# Side-chain replacements in a minibinder against a phage gp6-like head-tail connector protein

The target was a phage gp6-like head-tail connector protein from Sphingobacteriaceae.

Target sequence: MTTKEILKLYKIEMIIEQVNGYKIKNFIGGGDMEPFFSLAYATADTVDEDVIPAIQHFLNGNIPPIDPDLGGIGALATIYSDAVRFHNPYNGEIEQTIPLEHFKIIALAWRDFLLH

Starting binder sequence: GRRVFDPKQRRKPIKALQPIVLLGDGDLSEEEKENIVDIVVENADDLIEFIENHLPLSDEEKEAFIDVVETIVEEGDVPDSVIEVMRELRRRR

Modelled complex:
């Protein structure tokens, strides 16, 4: 699937907005990916330094020694070799499961949006 | 805290929080800081409610984040102490 098809599948939009004259780049849609990218990983540097390497590490099958947990402020995610799973922080239930290949394409699209 | 059920109702607080979270990323101009102060002052009660009830943070982390919002409102400025708190909160991931 193309990047455009994956963004449509998850109903994701990446937009520039103004809040009281302050320009922000916002990740809209995608369930828990919205607060995850908009709050925890809202700069290209954080995506490049923390998100993409973690995804690639697990795609290569290298579970240790990298901490599989991502997020914090906006959402909690755990990376597995097959998927990213977002958890409800209060009861531990899985709220969303995203194939890791889809998550990589989405994260790269967001990084590219943040750069330009 | 509790999660908001409707994702669309989360969008307004998320948009207002993003500039505050970005304080920890680097060198902001004085104009950018002034804009962030305006956002925080205008939305402070909604931000505090959202931080308390809807973010996946420990009670201690929530208290620190709420203190950031309150400090910005009280001082009308973004002191270095606030920037350092936001840097620390982001580095926990």
């Amino acid at each position: 699937m193309t990047t455009k098809e994956i963004l449509k599948l998850y109903k994701i939009e990446m937009i520039i907005e103004q809040v009281n004259g302050y320009k922000i780049k916002n990740f809209i849609g995608g369930g828990d990916m919205e607060p995850f990218f908009s709050l925890a990983y809202a700069t290209a540097d954080t995506v490049d330094e923390d998100v993409i390497p973690a995804i690639q590490h697990f795609l290569n099958g290298n579970i240790p020694p990298i901490d599989p947990d991502l997020g914090g402020i906006g959402a909690l995610a755990t990376i597995y070799s097959d998927a990213v799973r977002f958890h409800n922080p209060y009861n531990g239930e899985i709220e969303q499961t995203i194939p890791l290949e889809h998550f990589k394409i989405i994260a790269l699209a967001w990084r590219d949006f943040l750069l330009h | 805290g509790r999660r908001v059920f409707d994702p669309k109702q989360r969008r307004k607080p998320i948009k207002a929080l993003q500039p505050i979270v970005l304080l920890g990323d680097g060198d902001l101009s004085e104009e950018e800081k002034e804009n962030i102060v305006d956002i925080v002052v205008e939305n402070a009660d909604d931000l505090i409610e959202f931080i308390e009830n809807h973010l996946p943070l420990s009670d201690e982390e929530k208290e620190a984040f709420i203190d950031v919002v309150e400090t910005i409102v009280e001082e009308g400025d973004v002191p270095d102490s606030v920037i350092e708190v936001m840097r620390e909160l982001r580095r926990r991931r």

All structures and outcomes below were computed predictions of the interface, and none was measured in a laboratory.

## Arg93 to Pro

With Arg93 to Pro installed, the binder was predicted to be equivalent to the starting design, which remained the incumbent, the best design so far. The terminal arginine had hydrogen-bonded to the backbone of target Asp69 and lain along Asp69 to Gly72. Proline kept no steady contact, but binder Asn35 and Asp38 gained hydrogen bonds to target Tyr22, perhaps offsetting the loss.

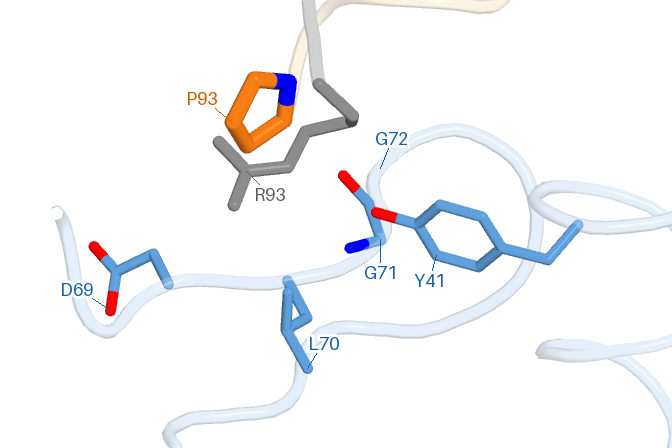
Arg93 to Pro beside target Asp69 to Gly72, with the old side chain gray, the new one orange and target residues blue. These views use one predicted model apiece and draw its polar contacts as dashes; the discussion ignores those that don't recur across predictions.

## Arg90 to Tyr

Arg90 to Tyr, in the binder's fourth helix, was a probable severe impairment. Arginine had rested against target Ile73, whereas the tyrosine design could not be placed reliably on the target. A rigid ring may have been harder to accommodate than a flexible chain.

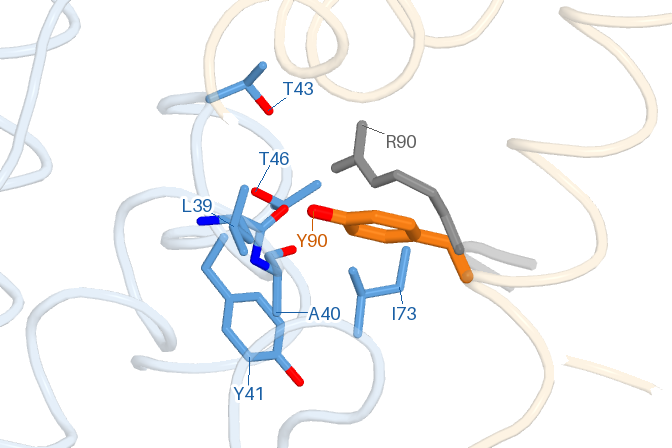
Arg90 to Tyr, overlaid on the earlier pose, near target Leu39, Ala40, Thr46 and Ile73.

## Leu17 to Lys

Leu17 to Lys greatly weakened predicted affinity. This first-helix leucine had only grazed target Leu39, yet the model found no convincing complex with lysine. So slight a contact explained little; the charge may have disturbed a nonpolar environment or the binder's own fold.

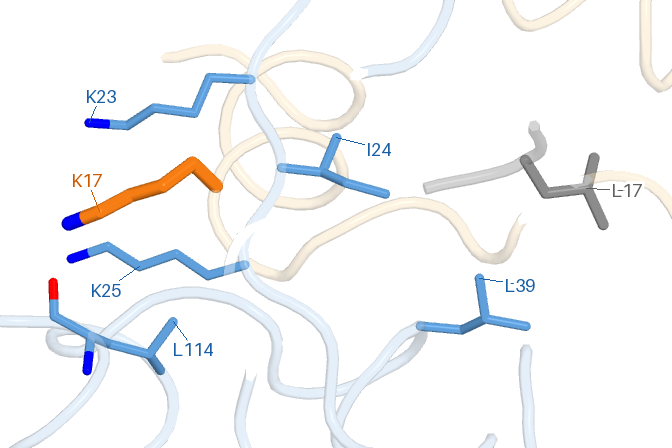
Leu17 to Lys, overlaid on the earlier pose, near target Ile24, Lys25 and Leu39.

## Arg3 to Ser

Relative to the incumbent, the Arg3 to Ser design was predicted to bind about as well, and it was not retained. Arginine had reached from the binder's N-terminal loop to target Tyr90 and formed a salt bridge with Glu95. Serine held neither, suggesting that these contacts contributed little.

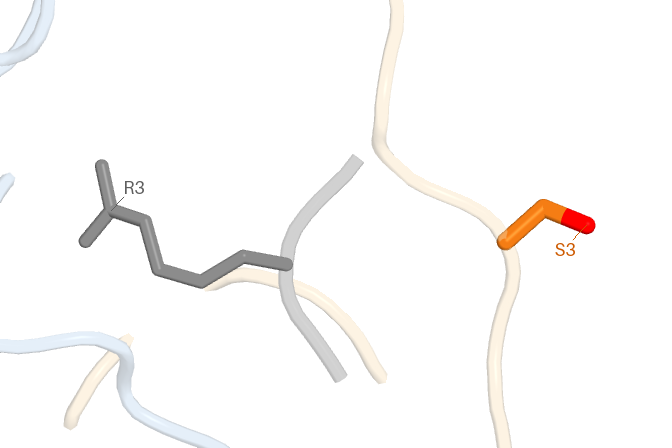
Arg3 to Ser, with the old binder overlaid on the new pose and no target residue near enough to draw.

## Leu22 to Ile

With Leu22 to Ile, the binder ranked above the incumbent in predicted binding, and the replacement was carried forward. In the first helix, leucine had merely brushed target Tyr22, Ala42 and Thr43; isoleucine settled against the loop residues Ala42 and Thr43. Branching nearer the backbone presumably put the same nonpolar bulk where this surface could meet it.

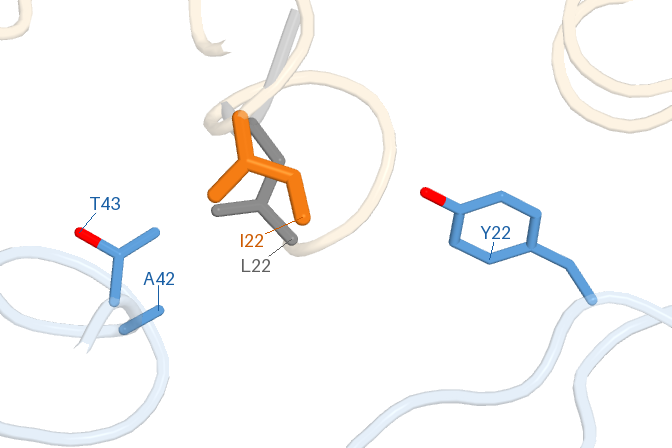
Leu22 to Ile beside target Tyr22, Ala42 and Thr43.

## Leu55 to Phe

Leu55 to Phe gave a binder predicted to be inferior to the Ile22 incumbent. The loop leucine had touched target Ile73, and phenylalanine extended to Leu39 and Gly74 as well. However, binder Pro56 lost target Ile73 and Ala75, and binder Asn53 lost a backbone hydrogen bond to target Tyr90. The ring apparently gained its contacts at its neighbors' expense.

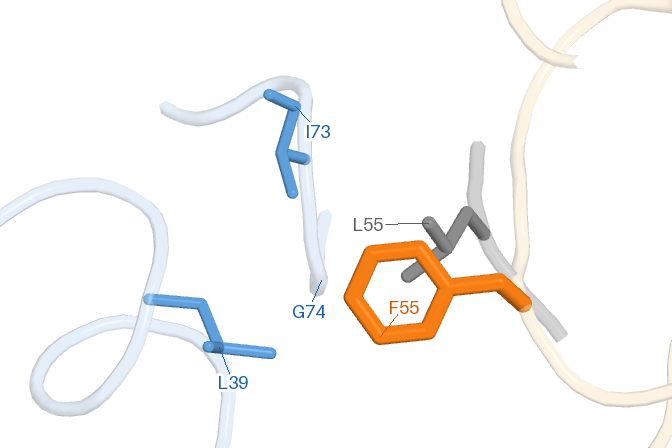
Leu55 to Phe beside target Leu39, Ile73 and Gly74.

## Pro56 to Gln

Pro56 to Gln was a probable impairment. From a binder loop, proline had covered target Ile73 to Leu76 and Pro89, while glutamine retained only Pro89. A flexible, polar side chain seemed a poor match for this largely nonpolar patch.

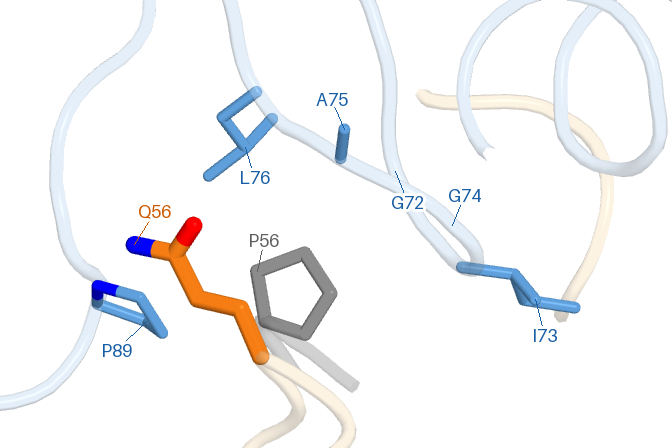
Pro56 to Gln beside target Ile73 to Leu76 and Pro89.

## Pro56 to Gly

Pro56 to Gly sharply weakened computed affinity, and no dependable binding mode emerged. Glycine removed both the ring that had covered the patch and proline's restraint on the backbone. Either loss could have unsettled the loop.

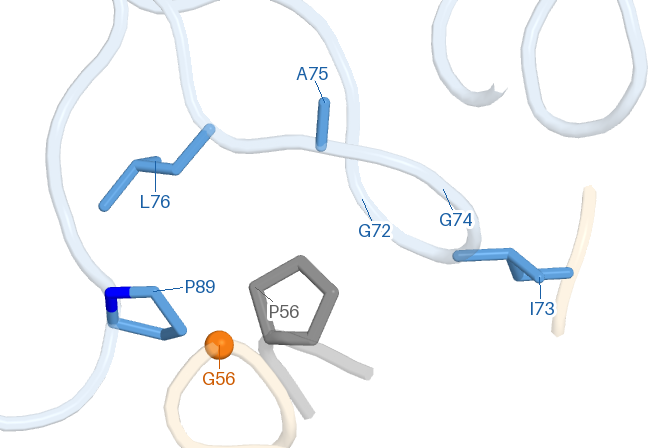
Pro56 to Gly, overlaid on the earlier pose, near target Ile73 to Leu76 and Pro89.

## Gln18 to Val

Relative to the incumbent, the Gln18 to Val design was expected to bind far worse. This first-helix glutamine had lain against target Ile24 and Ala42 and hydrogen-bonded to the backbones of Lys25 and Ser38, bridging a strand and a helix. Valine's short, nonpolar side chain could form no such bonds, which plausibly explained why the model could not settle on a complex.

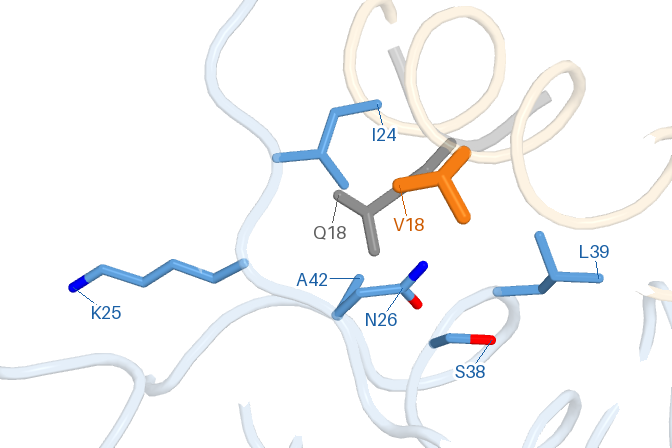
Gln18 to Val among target Ile24, Lys25, Ser38 and Ala42.

## Leu57 to Ala

With Leu57 to Ala, the binder ranked below the incumbent in modelled binding. Alanine lost the loop leucine's contact with target Ile73. Binder Val21 and Pro56 also left Ile73, although Phe65 reached it, so leucine may have helped organize the nonpolar cluster around that residue.

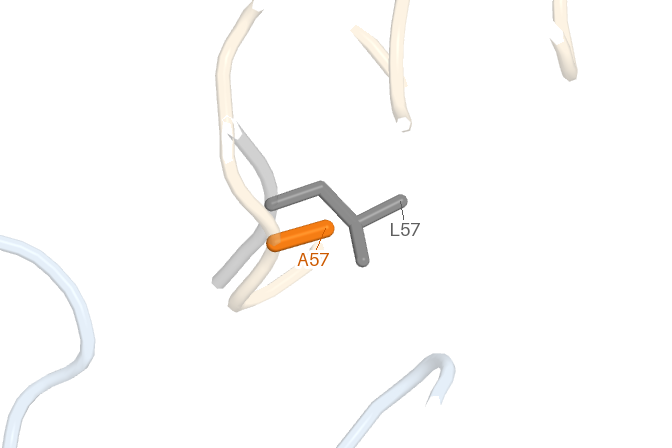
Leu57 to Ala, with the old binder overlaid on the new pose and no target residue near enough to draw.

## Lys15 to Ser

With Lys15 to Ser installed, the binder was predicted to be equivalent, and the incumbent stood. Lysine, in the first helix, had stretched over target Val19 and Ile24 and formed a salt bridge with Glu17. Serine instead hydrogen-bonded to Glu17 and Asn26, apparently an even exchange on these strands.

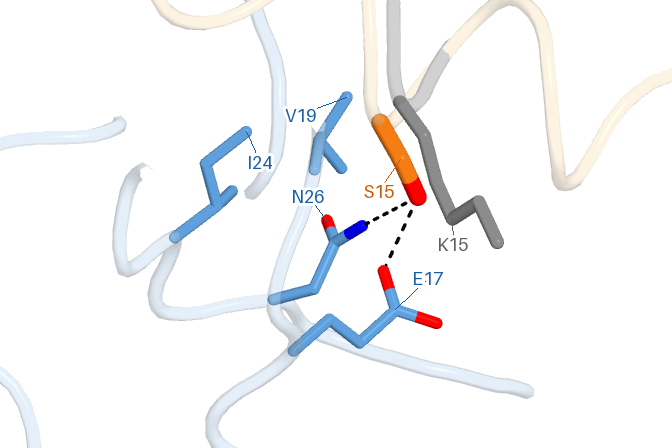
Lys15 to Ser beside target Glu17, Val19, Ile24 and Asn26.

## Ile39 to Pro

Ile39 to Pro, in the second helix, was a probable impairment. Both residues touched target Val19 and Asn20, but binder Glu42 lost its hydrogen bond to Asn20, and binder Pro19 left target Ile24. Proline lacks the backbone amide hydrogen that a helix uses, and it may have distorted this one.

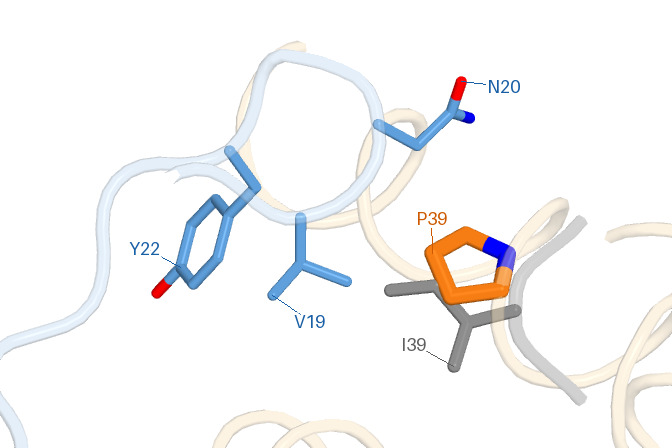
Ile39 to Pro beside target Val19, Asn20 and Tyr22.

## Arg11 to Lys

Arg11 to Lys improved predicted affinity, and this design became the incumbent. Arginine had touched target Ile28 and formed a salt bridge with Glu34, whereas lysine made no lasting contact. The surrounding loop changed partners: binder Lys12 and Pro13 met target Glu34, and Pro13 also met Pro35, while binder Ile14 left Pro35 and Leu39. Any benefit probably came from this rearrangement.

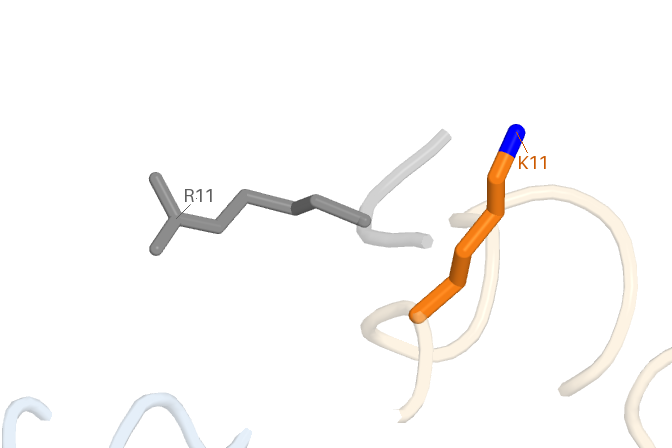
Arg11 to Lys, with the old binder overlaid on the new pose and no target residue near enough to draw.

## Arg90 to Gly

Relative to the Lys11 incumbent, the Arg90 to Gly design was predicted to bind better, and it was carried forward. By then, arginine was hydrogen-bonding to the backbone of target Ala40 and touching Thr46. Glycine only skimmed target Gly71 to Ile73, and binder Asp25 lost a hydrogen bond to target Thr43. These contacts did not explain the gain, although the contrast with tyrosine suggested that bulk was unwelcome here.

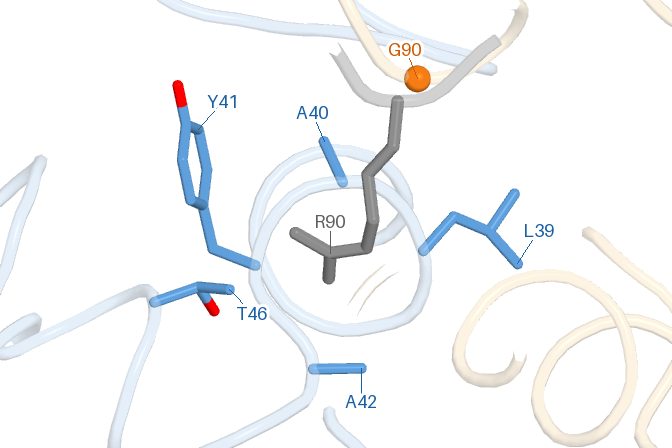
Arg90 to Gly near target Leu39 to Ala42 and Thr46.

## Leu89 to Ala

With Leu89 to Ala, the binder ranked far below the Gly90 incumbent in predicted binding. Leucine had reached from the fourth helix to target Ile73, and the alanine design had no credible placement. As at position 57, shortening a leucine probably deprived Ile73 of nonpolar cover, though it may also have loosened the binder's core.

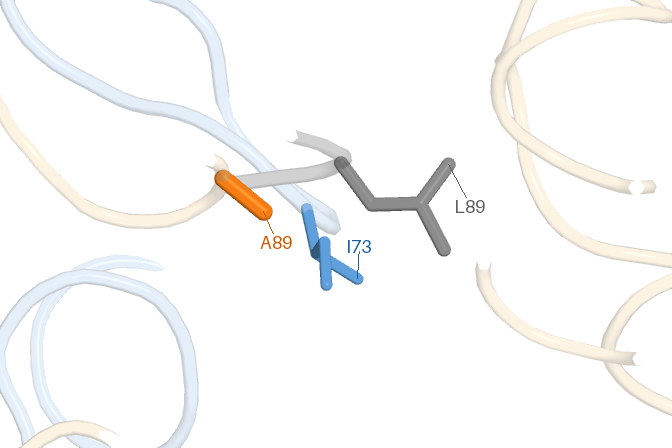
Leu89 to Ala beside target Ile73.

## Pro56 to Arg

Pro56 to Arg produced a binder predicted to be inferior. Proline in this incumbent had contacted target Gly74, Pro89 and Tyr90. Arginine kept Pro89 and Tyr90 and added a salt bridge with Glu95, but binder Arg10 lost its salt bridge with target Asp32, and binder Pro13 left target Pro35 and Leu39. Like glutamine and glycine, arginine seemed unable to substitute for the compact, rigid ring.

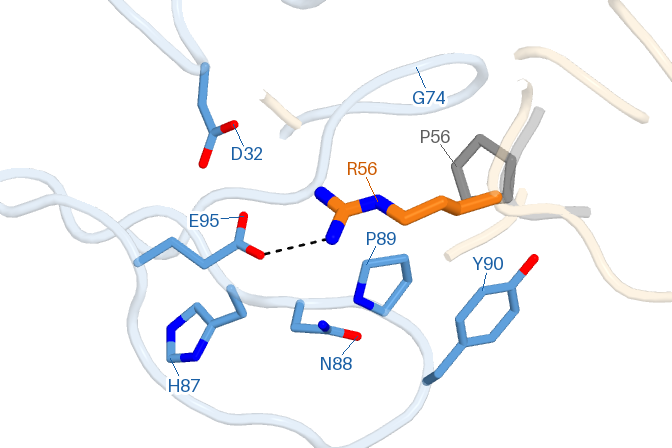
Pro56 to Arg near target Asp32, Gly74, Pro89, Tyr90 and Glu95.

## The resulting design

The best design combined Leu22 to Ile, Arg11 to Lys and Arg90 to Gly. It was predicted to bind far better than the starting design, with a confidently modelled interface.

Final binder sequence: GRRVFDPKQRKKPIKALQPIVILGDGDLSEEEKENIVDIVVENADDLIEFIENHLPLSDEEKEAFIDVVETIVEEGDVPDSVIEVMRELGRRR

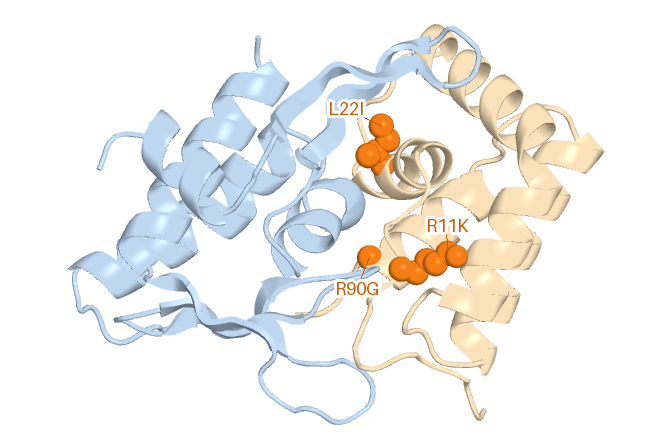
The final complex, with the target pale blue, the binder pale orange and the side chains that differ from the start as orange spheres.

## What the predictions favored

The predictions favored nonpolar cover around target Ile73, supplied by binder Val21, Leu55, Phe65 and Leu89. Leucine was preferred to alanine at binder positions 57 and 89, and to phenylalanine at 55. Position 56 suited proline, which lay against target Gly74, Pro89 and Tyr90.

In the binder's first helix, the models favored glutamine at 18 for hydrogen bonds to the target backbone, isoleucine at 22 against target Ala42 and Thr43, and leucine at 17. Position 15 accepted either lysine or serine. Elsewhere, glycine was preferred at 90 and lysine at 11, while the arginines at 3 and 93 appeared dispensable. Binder Arg10 paired with target Asp32 and Glu95 in the final model, but it was never varied.

The predictions argued against shortening the leucines near target Ile73, replacing binder Pro56 or Gln18, and introducing charge at 17, proline at 39 or an aromatic ring at 55 or 90. An added contact or salt bridge was no assurance of better predicted binding when other contacts were lost with it.